The target is UPF0235 protein C8N29_101217 from Pseudomonadota: MATEAIQQHGSDLVLNLHVQPNAARSEFVGLHGQALKVRLHAPPVDGKANDELCRFLAHIFAVNKKSVQLLSGETTRTKRVRVQNVVCLPPSIIKILQGVVS

The starting binder is a nanobody, numbered sequentially along its chain: EVQLVESGGRLVRTGGSLRLSCAASGFTFPIRGYGWFRQAPGKEREVVAAINAEDGSAWHADFVKGRFTISRDNAKNTVYLQMNSLKPEDTAVYYCAAALKDRGGDYKSYWGQGTQVTVSS

Modelled complex:
């Protein structure tokens, strides 16, 4: 059973992410298997990377930071994150999910 | 203060069409996105569609794909939901929402009062 990169749960979305710390900027960069691949501008220290992930997701989904909850993967690169009451889906994520043709 | 006002909800027959509108006013910071949500009695609220205000990139929930279309008109600060091929299970109160920063610099969602859509058999 494959997990989709984005799953809708009522008014929320659950994201399956593959995280790469130590990036020059935080950004979505594509797919890693069934997960969205995201680079983070943070050192590879779990607390700092997780804080940056939640900050970044809150910013690009335009939600309060409290609306972003790490569900699993606190100490791993593969993470599941809930974003509550999603009003906008970032264009970078839409492009990745649509399989942008170059 | 930020206000969102939905309009256009009414009773229609199965197979019919409706267009919902939602006008935003009273905001100081740019709106980042709009969404349409719905809630039927006894059910949890669910997202129907969302649109990025800046570039118009849109997403629709699977249960409405091919039938509903979200769009926006930034000059009017208005978001729309075109609803075609309506089914009784689309009966719900429809809410619009907008995301933008508050004065504290945090994003916040602002919600309208809702507009009732009823689809009869």
């Amino acid at each position: 059973m494959a997990t989709e990169a984005i799953q809708q749960h009522g008014s929320d979305l659950v994201l399956n992410l593959h995280v790469q710390p130590n990036a020059a900027r935080s950004e979505f960069v594509g797919l890693h298997g069934q997960a969205l691949k995201v680079r983070l501008h943070a050192p590879p220290v779990d607390g700092k990377a997780n804080d940056e992930l939640c900050r970044f997701l809150a910013h690009i989904f335009a939600v309060n930071k409290k609306s972003v909850q790490l569900l699993s993967g606190e100490t791993t690169r593969t993470k599941r994150v809930r974003v509550q009451n999603v009003v906008c889906l970032p264009p970078s994520i839409i492009k990745i999910l649509q399989g942008v043709v170059s | 203060e930020v206000q969102l006002v939905e309009s256009g909800g009414r009773l229609v027959r199965t197979g019919g069409s409706l267009r919902l509108s939602c006008a935003a006013s009273g905001f100081t910071f740019p709106i980042r996105g709009y969404g349409w949500f719905r809630q039927a009695p006894g059910k949890e609220r669910e997202v129907v569609a969302a649109i990025n205000a800046e570039d118009g990139s849109a997403w629709h929930a699977d249960f409405v794909k091919g039938r509903f279309t979200i769009s926006r008109d930034n000059a009017k600060n208005t978001v729309y939901l075109q609803m075609n091929s309506l089914k009784p299970e689309d009966t719900a109160v429809y809410y619009c929402a907008a995301a933008l920063k508050d004065r504290g610099g945090d994003y916040k969602s602002y919600w309208g009062q809702g507009t009732q859509v009823t689809v009869s058999s």

All structures and outcomes below are computed predictions, untested by experiment.

The first step is S109D, which is predicted to undermine the interaction relative to the starting design, our initial reference. Ser109 in CDR3 only grazes target Asn85 and Val87, and aspartate adds just a faint contact with target Ala62. Placing a charge beside these uncharged residues may cost hydration without offering a compensating partner.

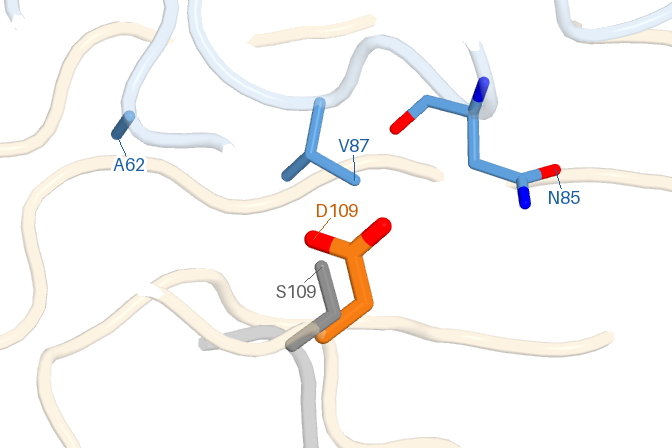
S109D beside target Ala62, Asn85 and Val87, with the old side chain gray, the new one orange and target residues blue. Here and below, any dashes link polar atoms that lie close in one sampled model; the description keeps to bonds found in a majority of the models.

With D55E, predicted affinity is maintained, and the reference stays. Both acids rest against target Pro91 from CDR2, so the extra methylene group appears to add little.

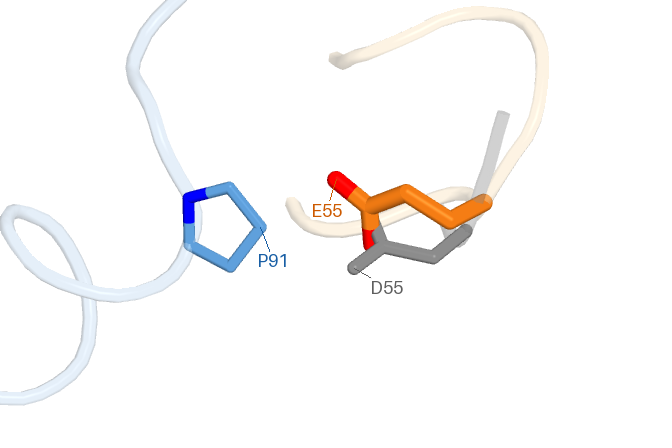
D55E beside target Pro91.

Our model suggests that R32Y severely hinders recognition of the target. Arg32 in CDR1 hydrogen-bonds to the backbone of target His59 and lies against Ala62, whereas tyrosine finds no lasting contact. Arginine's long, flexible side chain probably delivers hydrogen-bond donors to this helix end in a way that a rigid ring cannot.

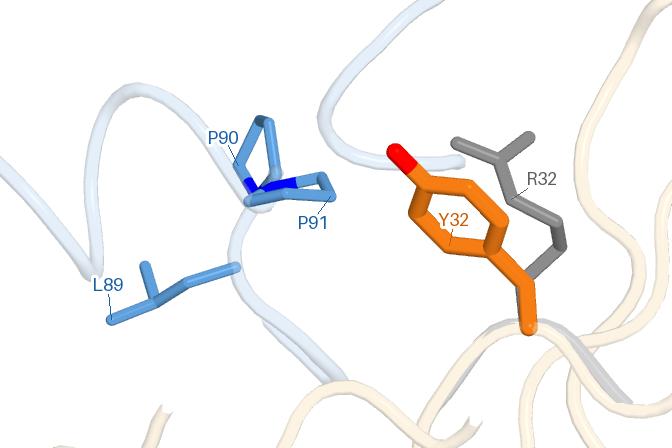
R32Y, with the binders superimposed, and target Leu89, Pro90 and Pro91.

The N52L/A58M variant's engagement is expected to fade sharply. In the reference, CDR2 residue Asn52 sits against target Pro91, while binder Ala58 brushes target Ile94. The variant cannot be placed reliably, so its contacts cannot tell us which larger, hydrophobic side chain is at fault.

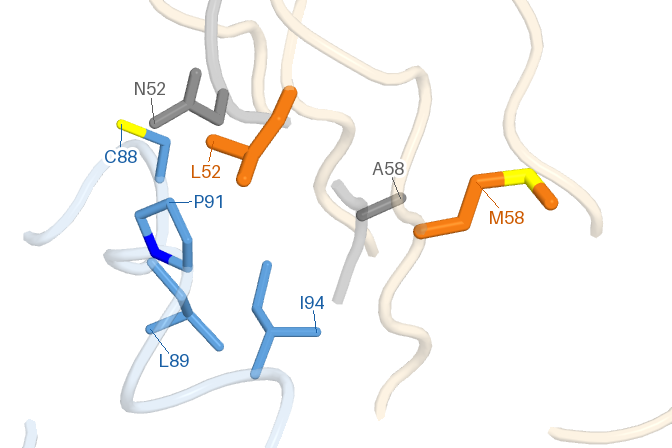
N52L/A58M near target Cys88, Leu89, Pro91 and Ile94.

As a result of R32K/N52F, predicted affinity is lost. Phe52 keeps the contact with target Pro91 and adds Cys88, but Lys32 gives up the bond to target His59 and only skims Ala62 and Cys88. Positive charge alone may therefore be insufficient at position 32, although the two replacements are not tested separately.

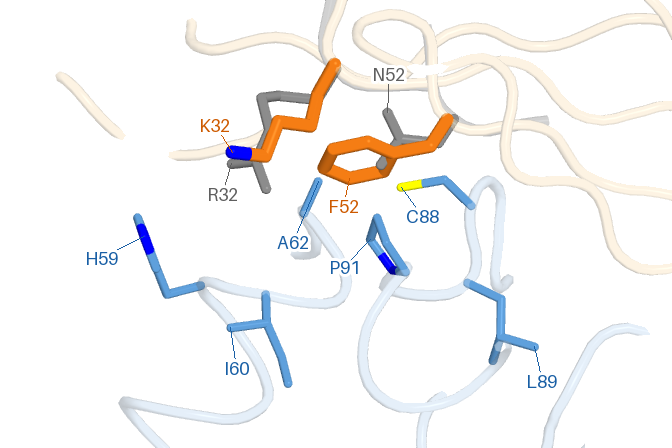
R32K/N52F near target His59, Ala62, Cys88 and Pro91.

Due to R32L/W59M, the modelled interaction is greatly undermined. In CDR2, Met59 meets target Leu89 as tryptophan does. Leu32, however, has no side-chain donor for the target backbone, and framework Val47 loses contact with target Ser11. The missing arginine is a plausible cause, though methionine may contribute.

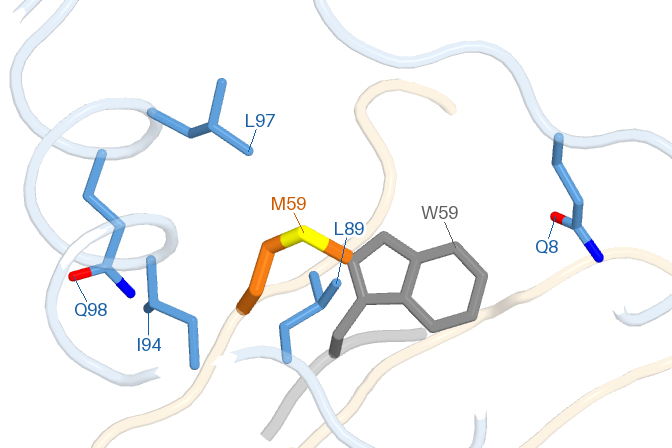
W59M near target Gln8, Leu89, Ile94 and Leu97.

With K101R/S109Q, predicted affinity improves, and this variant becomes the reference. Both positions lie in CDR3. Gln109 hydrogen-bonds to the backbone of target Asn85, which serine only grazes, and Arg101 lightly touches target His59, whereas lysine has no stable partner. Binder Glu44 and Ala50 also gain contacts with target Gly10 and Val87, respectively. A longer, neutral donor seems to suit position 109, but the gain belongs to the pair.

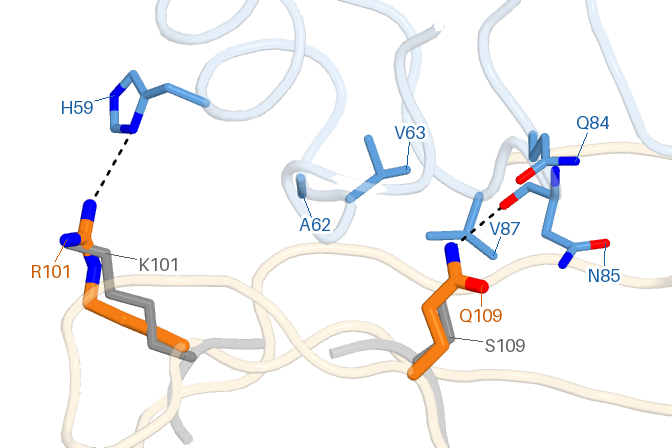
K101R/S109Q near target His59, Ala62, Asn85 and Val87.

Our model suggests that S57D does not appreciably affect recognition. This CDR2 position trades serine's packing against target Pro91 for glancing contacts with Pro91 and Ile94. Meanwhile, binder Trp59 gains packing with target Leu97, and binder Gln109 with target Asn85. These shifts may cancel, and the replacement is not kept.

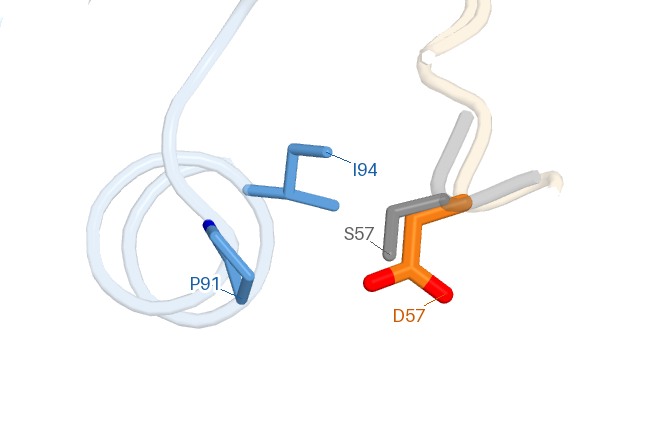
S57D beside target Pro91 and Ile94.

The R32L/Q109F variant's engagement is predicted to fall steeply. In the reference, Arg32 bonds to the target backbone at His59 and Ile60, and Gln109 does so at Asn85. Neither new side chain can form such bonds, which may explain the result, but there is no dependable model of the complex to confirm it.

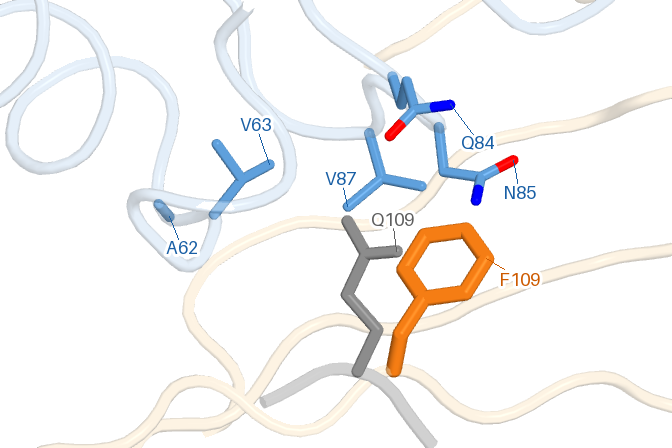
Q109F near target Ala62, Val63, Asn85 and Val87.

As a result of W59H, computed affinity is gained, giving a new reference. Trp59 lies against target Leu13 and Leu89, while the smaller histidine meets Leu89 and Ile94. Binder Ala50, Asp55 and Ala97 gain contacts with target Cys88, Pro91 and Val87, respectively, as framework residues 44 to 46 lose contacts with target Gly10 and Ser11. The smaller ring may let the binder settle toward the target's Val87 loop.

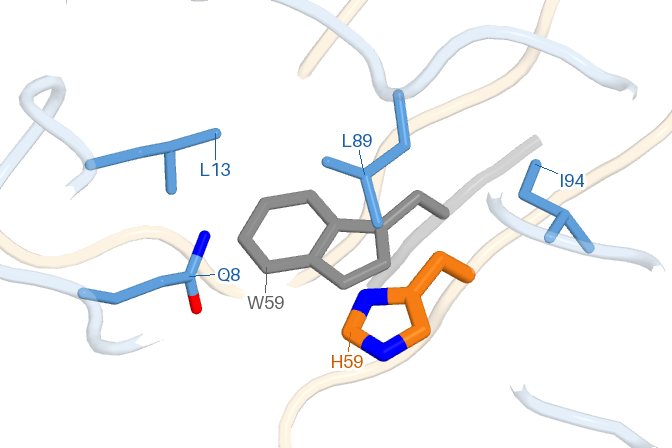
W59H near target Gln8, Leu13, Leu89 and Ile94.

Due to N52R/Y107S, the predicted interaction is strongly undermined. In the reference, Asn52 bonds to the backbone of target Leu89 and touches Pro91, while Tyr107 in CDR3 covers target Ala62 and Val63. The variant docks differently, with Arg52 bonding to the backbone of target Asn85 and Ser107 just reaching target Gln8. Added bulk at one site, lost aromatic surface at the other, or both could drive the move.

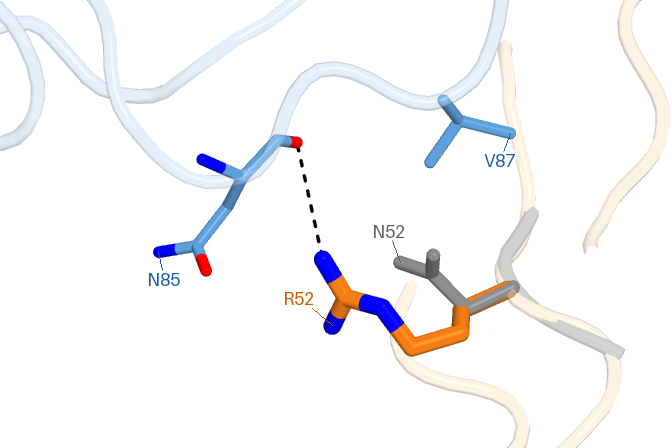
N52R, with the binders superimposed, and target Asn85 and Val87.

With N52D/H59W, predicted affinity worsens greatly. Asp52 stays against target Pro91 but loses the bond to Leu89, perhaps because it lacks asparagine's amide donor. Tryptophan returns to target Leu13 and Leu89. Although some contacts form elsewhere, binder Ala97 and Ala99 leave target Val87, and Gln109 loses a bond to the backbone of target Ala62. Since this step also reverses a favorable replacement, aspartate cannot take all the blame.

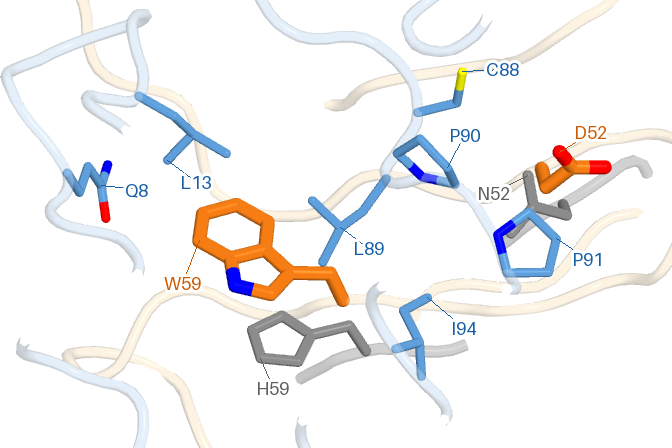
N52D/H59W near target Leu13, Leu89, Pro91 and Ile94.

Our model suggests that A50Y/E54A enhances recognition, and both CDR2 replacements enter the reference. Ala50 contacts only target Cys88, whereas Tyr50 spreads along Val86 through Leu89 and hydrogen-bonds to target Gln8. Binder Gly35 gains a backbone-to-backbone bond with target Val87, Ser57 meets target Ile94, and binder His59 shifts from that residue to Leu97. The Asn52 bond and the Ala99 contact are lost. Position 54 makes no persistent contact in either form, so tyrosine's broad ring and polar tip offer the likelier explanation, though no variant isolates it.

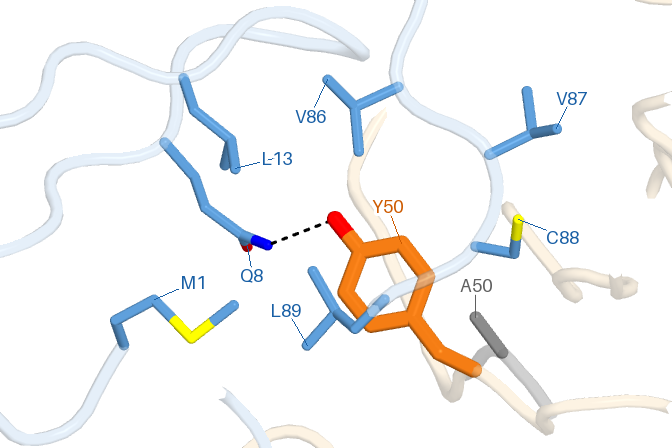
A50Y near target Gln8 and Val86 through Leu89.

The A58M/Q109F variant's engagement is expected to fade markedly. Met58 gains a hydrogen bond, involving the backbone, with target Gln98. Phe109 adds packing against target Val63 but forfeits glutamine's bond to Ala62. Despite new bonds from binder Asn52 and Tyr107, Arg32 loses its hold on target His59, Ile60 and Ala62, suggesting that the added contacts cannot replace this polar network.

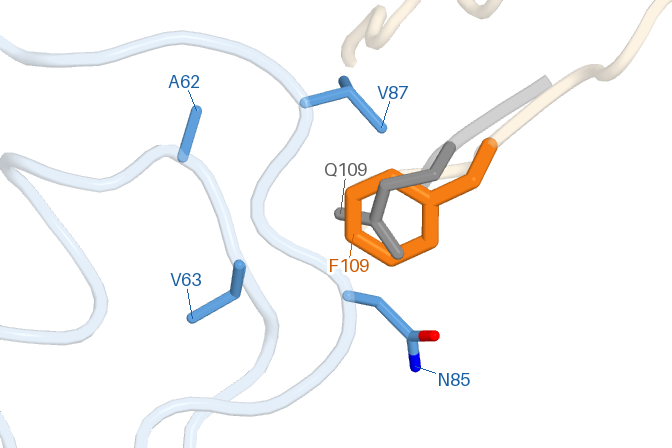
Q109F beside target Ala62, Val63, Asn85 and Val87.

As a result of R101Y/Q109L, much predicted affinity is lost. Arg101 only brushes target His59, but Gln109 bonds to target Ala62 and rests against Asn85 and Val87. Leucine lacks the amide for that bond. The variant's placement is too uncertain to reveal whether this is the cause.

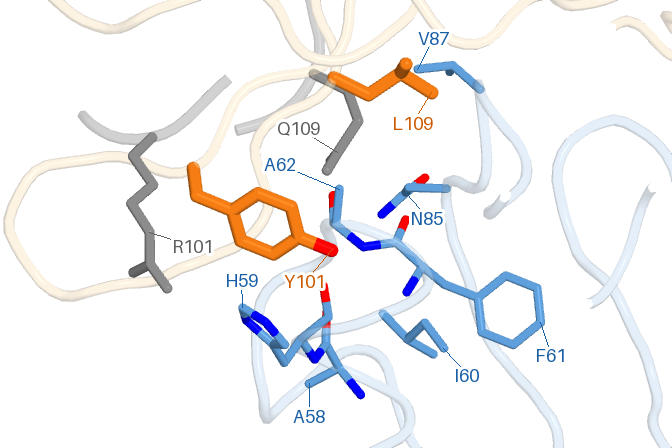
R101Y/Q109L, with the binders superimposed, near target His59, Ala62, Asn85 and Val87.

Due to Y34V/I51V, the computed interaction is heavily undermined. Position 34 in CDR1 skims target Val87 and Cys88 with either side chain, and position 51 in CDR2 loses only a faint contact with Cys88. Elsewhere, Arg32 loses its bond to target Ile60 and its packing against Ala62, and framework Trp111 leaves target Ser11. The effect may be indirect, through altered support for the binding loops.

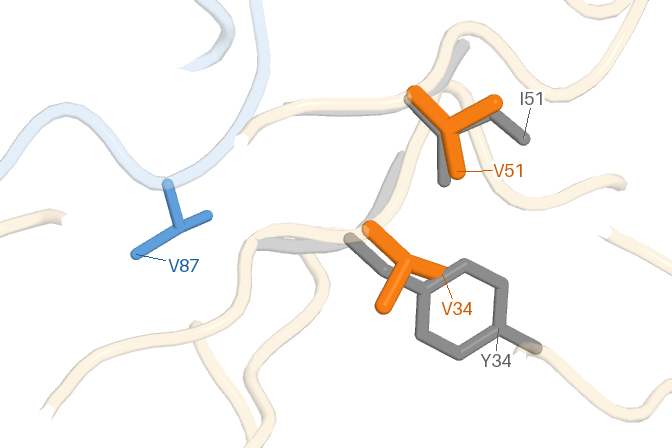
Y34V/I51V near target Val87.

With Y34N, predicted affinity is maintained, and the reference is unchanged. Asparagine grazes target Val87 and Cys88 just as tyrosine does, and binder Asn52 regains its bond to target Leu89. The ring thus seems dispensable, which points to valine at position 34, valine at position 51 or their combination as the problem in the previous step.

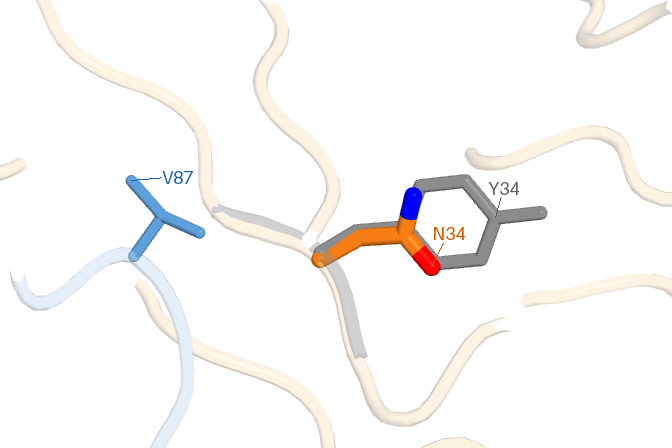
Y34N near target Val87.

The best design overall carries A50Y/E54A/W59H/K101R/S109Q and is predicted to bind far better than the start, with a confidently modelled interface: EVQLVESGGRLVRTGGSLRLSCAASGFTFPIRGYGWFRQAPGKEREVVAYINAADGSAHHADFVKGRFTISRDNAKNTVYLQMNSLKPEDTAVYYCAAALRDRGGDYKQYWGQGTQVTVSS

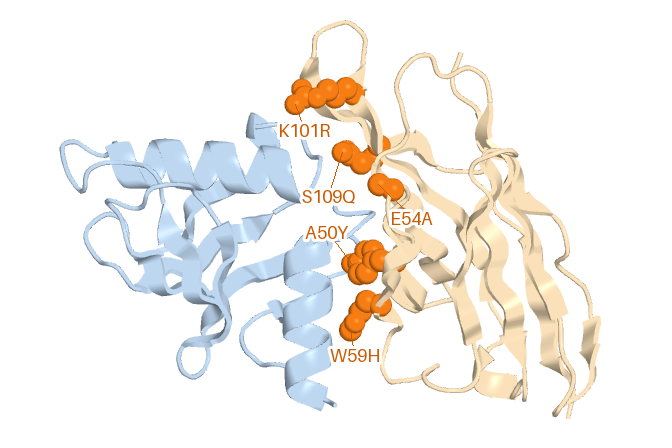
The final complex, with the target pale blue, the binder pale orange and side chains that differ from the start as orange spheres.

The predictions favor a binder that covers the target loop from Asn85 to Leu89 while hydrogen-bonding to the target backbone around His59 to Ala62. Tyr50 supplies a broad ring along the loop, Gly35 bonds to the backbone of target Val87, and Phe37, Ala97 and Trp111 gather around that valine. Long polar side chains suit the second task: Arg32 reaches target His59 and Ile60, and Gln109 reaches target Ala62, with binder Tyr107 packed alongside. Toward target Leu89, Pro91 and Leu97, the predictions favor histidine over tryptophan at binder position 59 and the retention of Asn52.

They argue against tyrosine at binder position 32 and aspartate at 109. Less directly, because the evidence comes from paired replacements, they also discourage lysine or leucine at 32, hydrophobic residues at 109, bulky or charged residues at 52, methionine at 58, and shrinking Ile51 or Tyr107. Extra packing appears most useful when it preserves the backbone hydrogen bonds made by Arg32 and Gln109.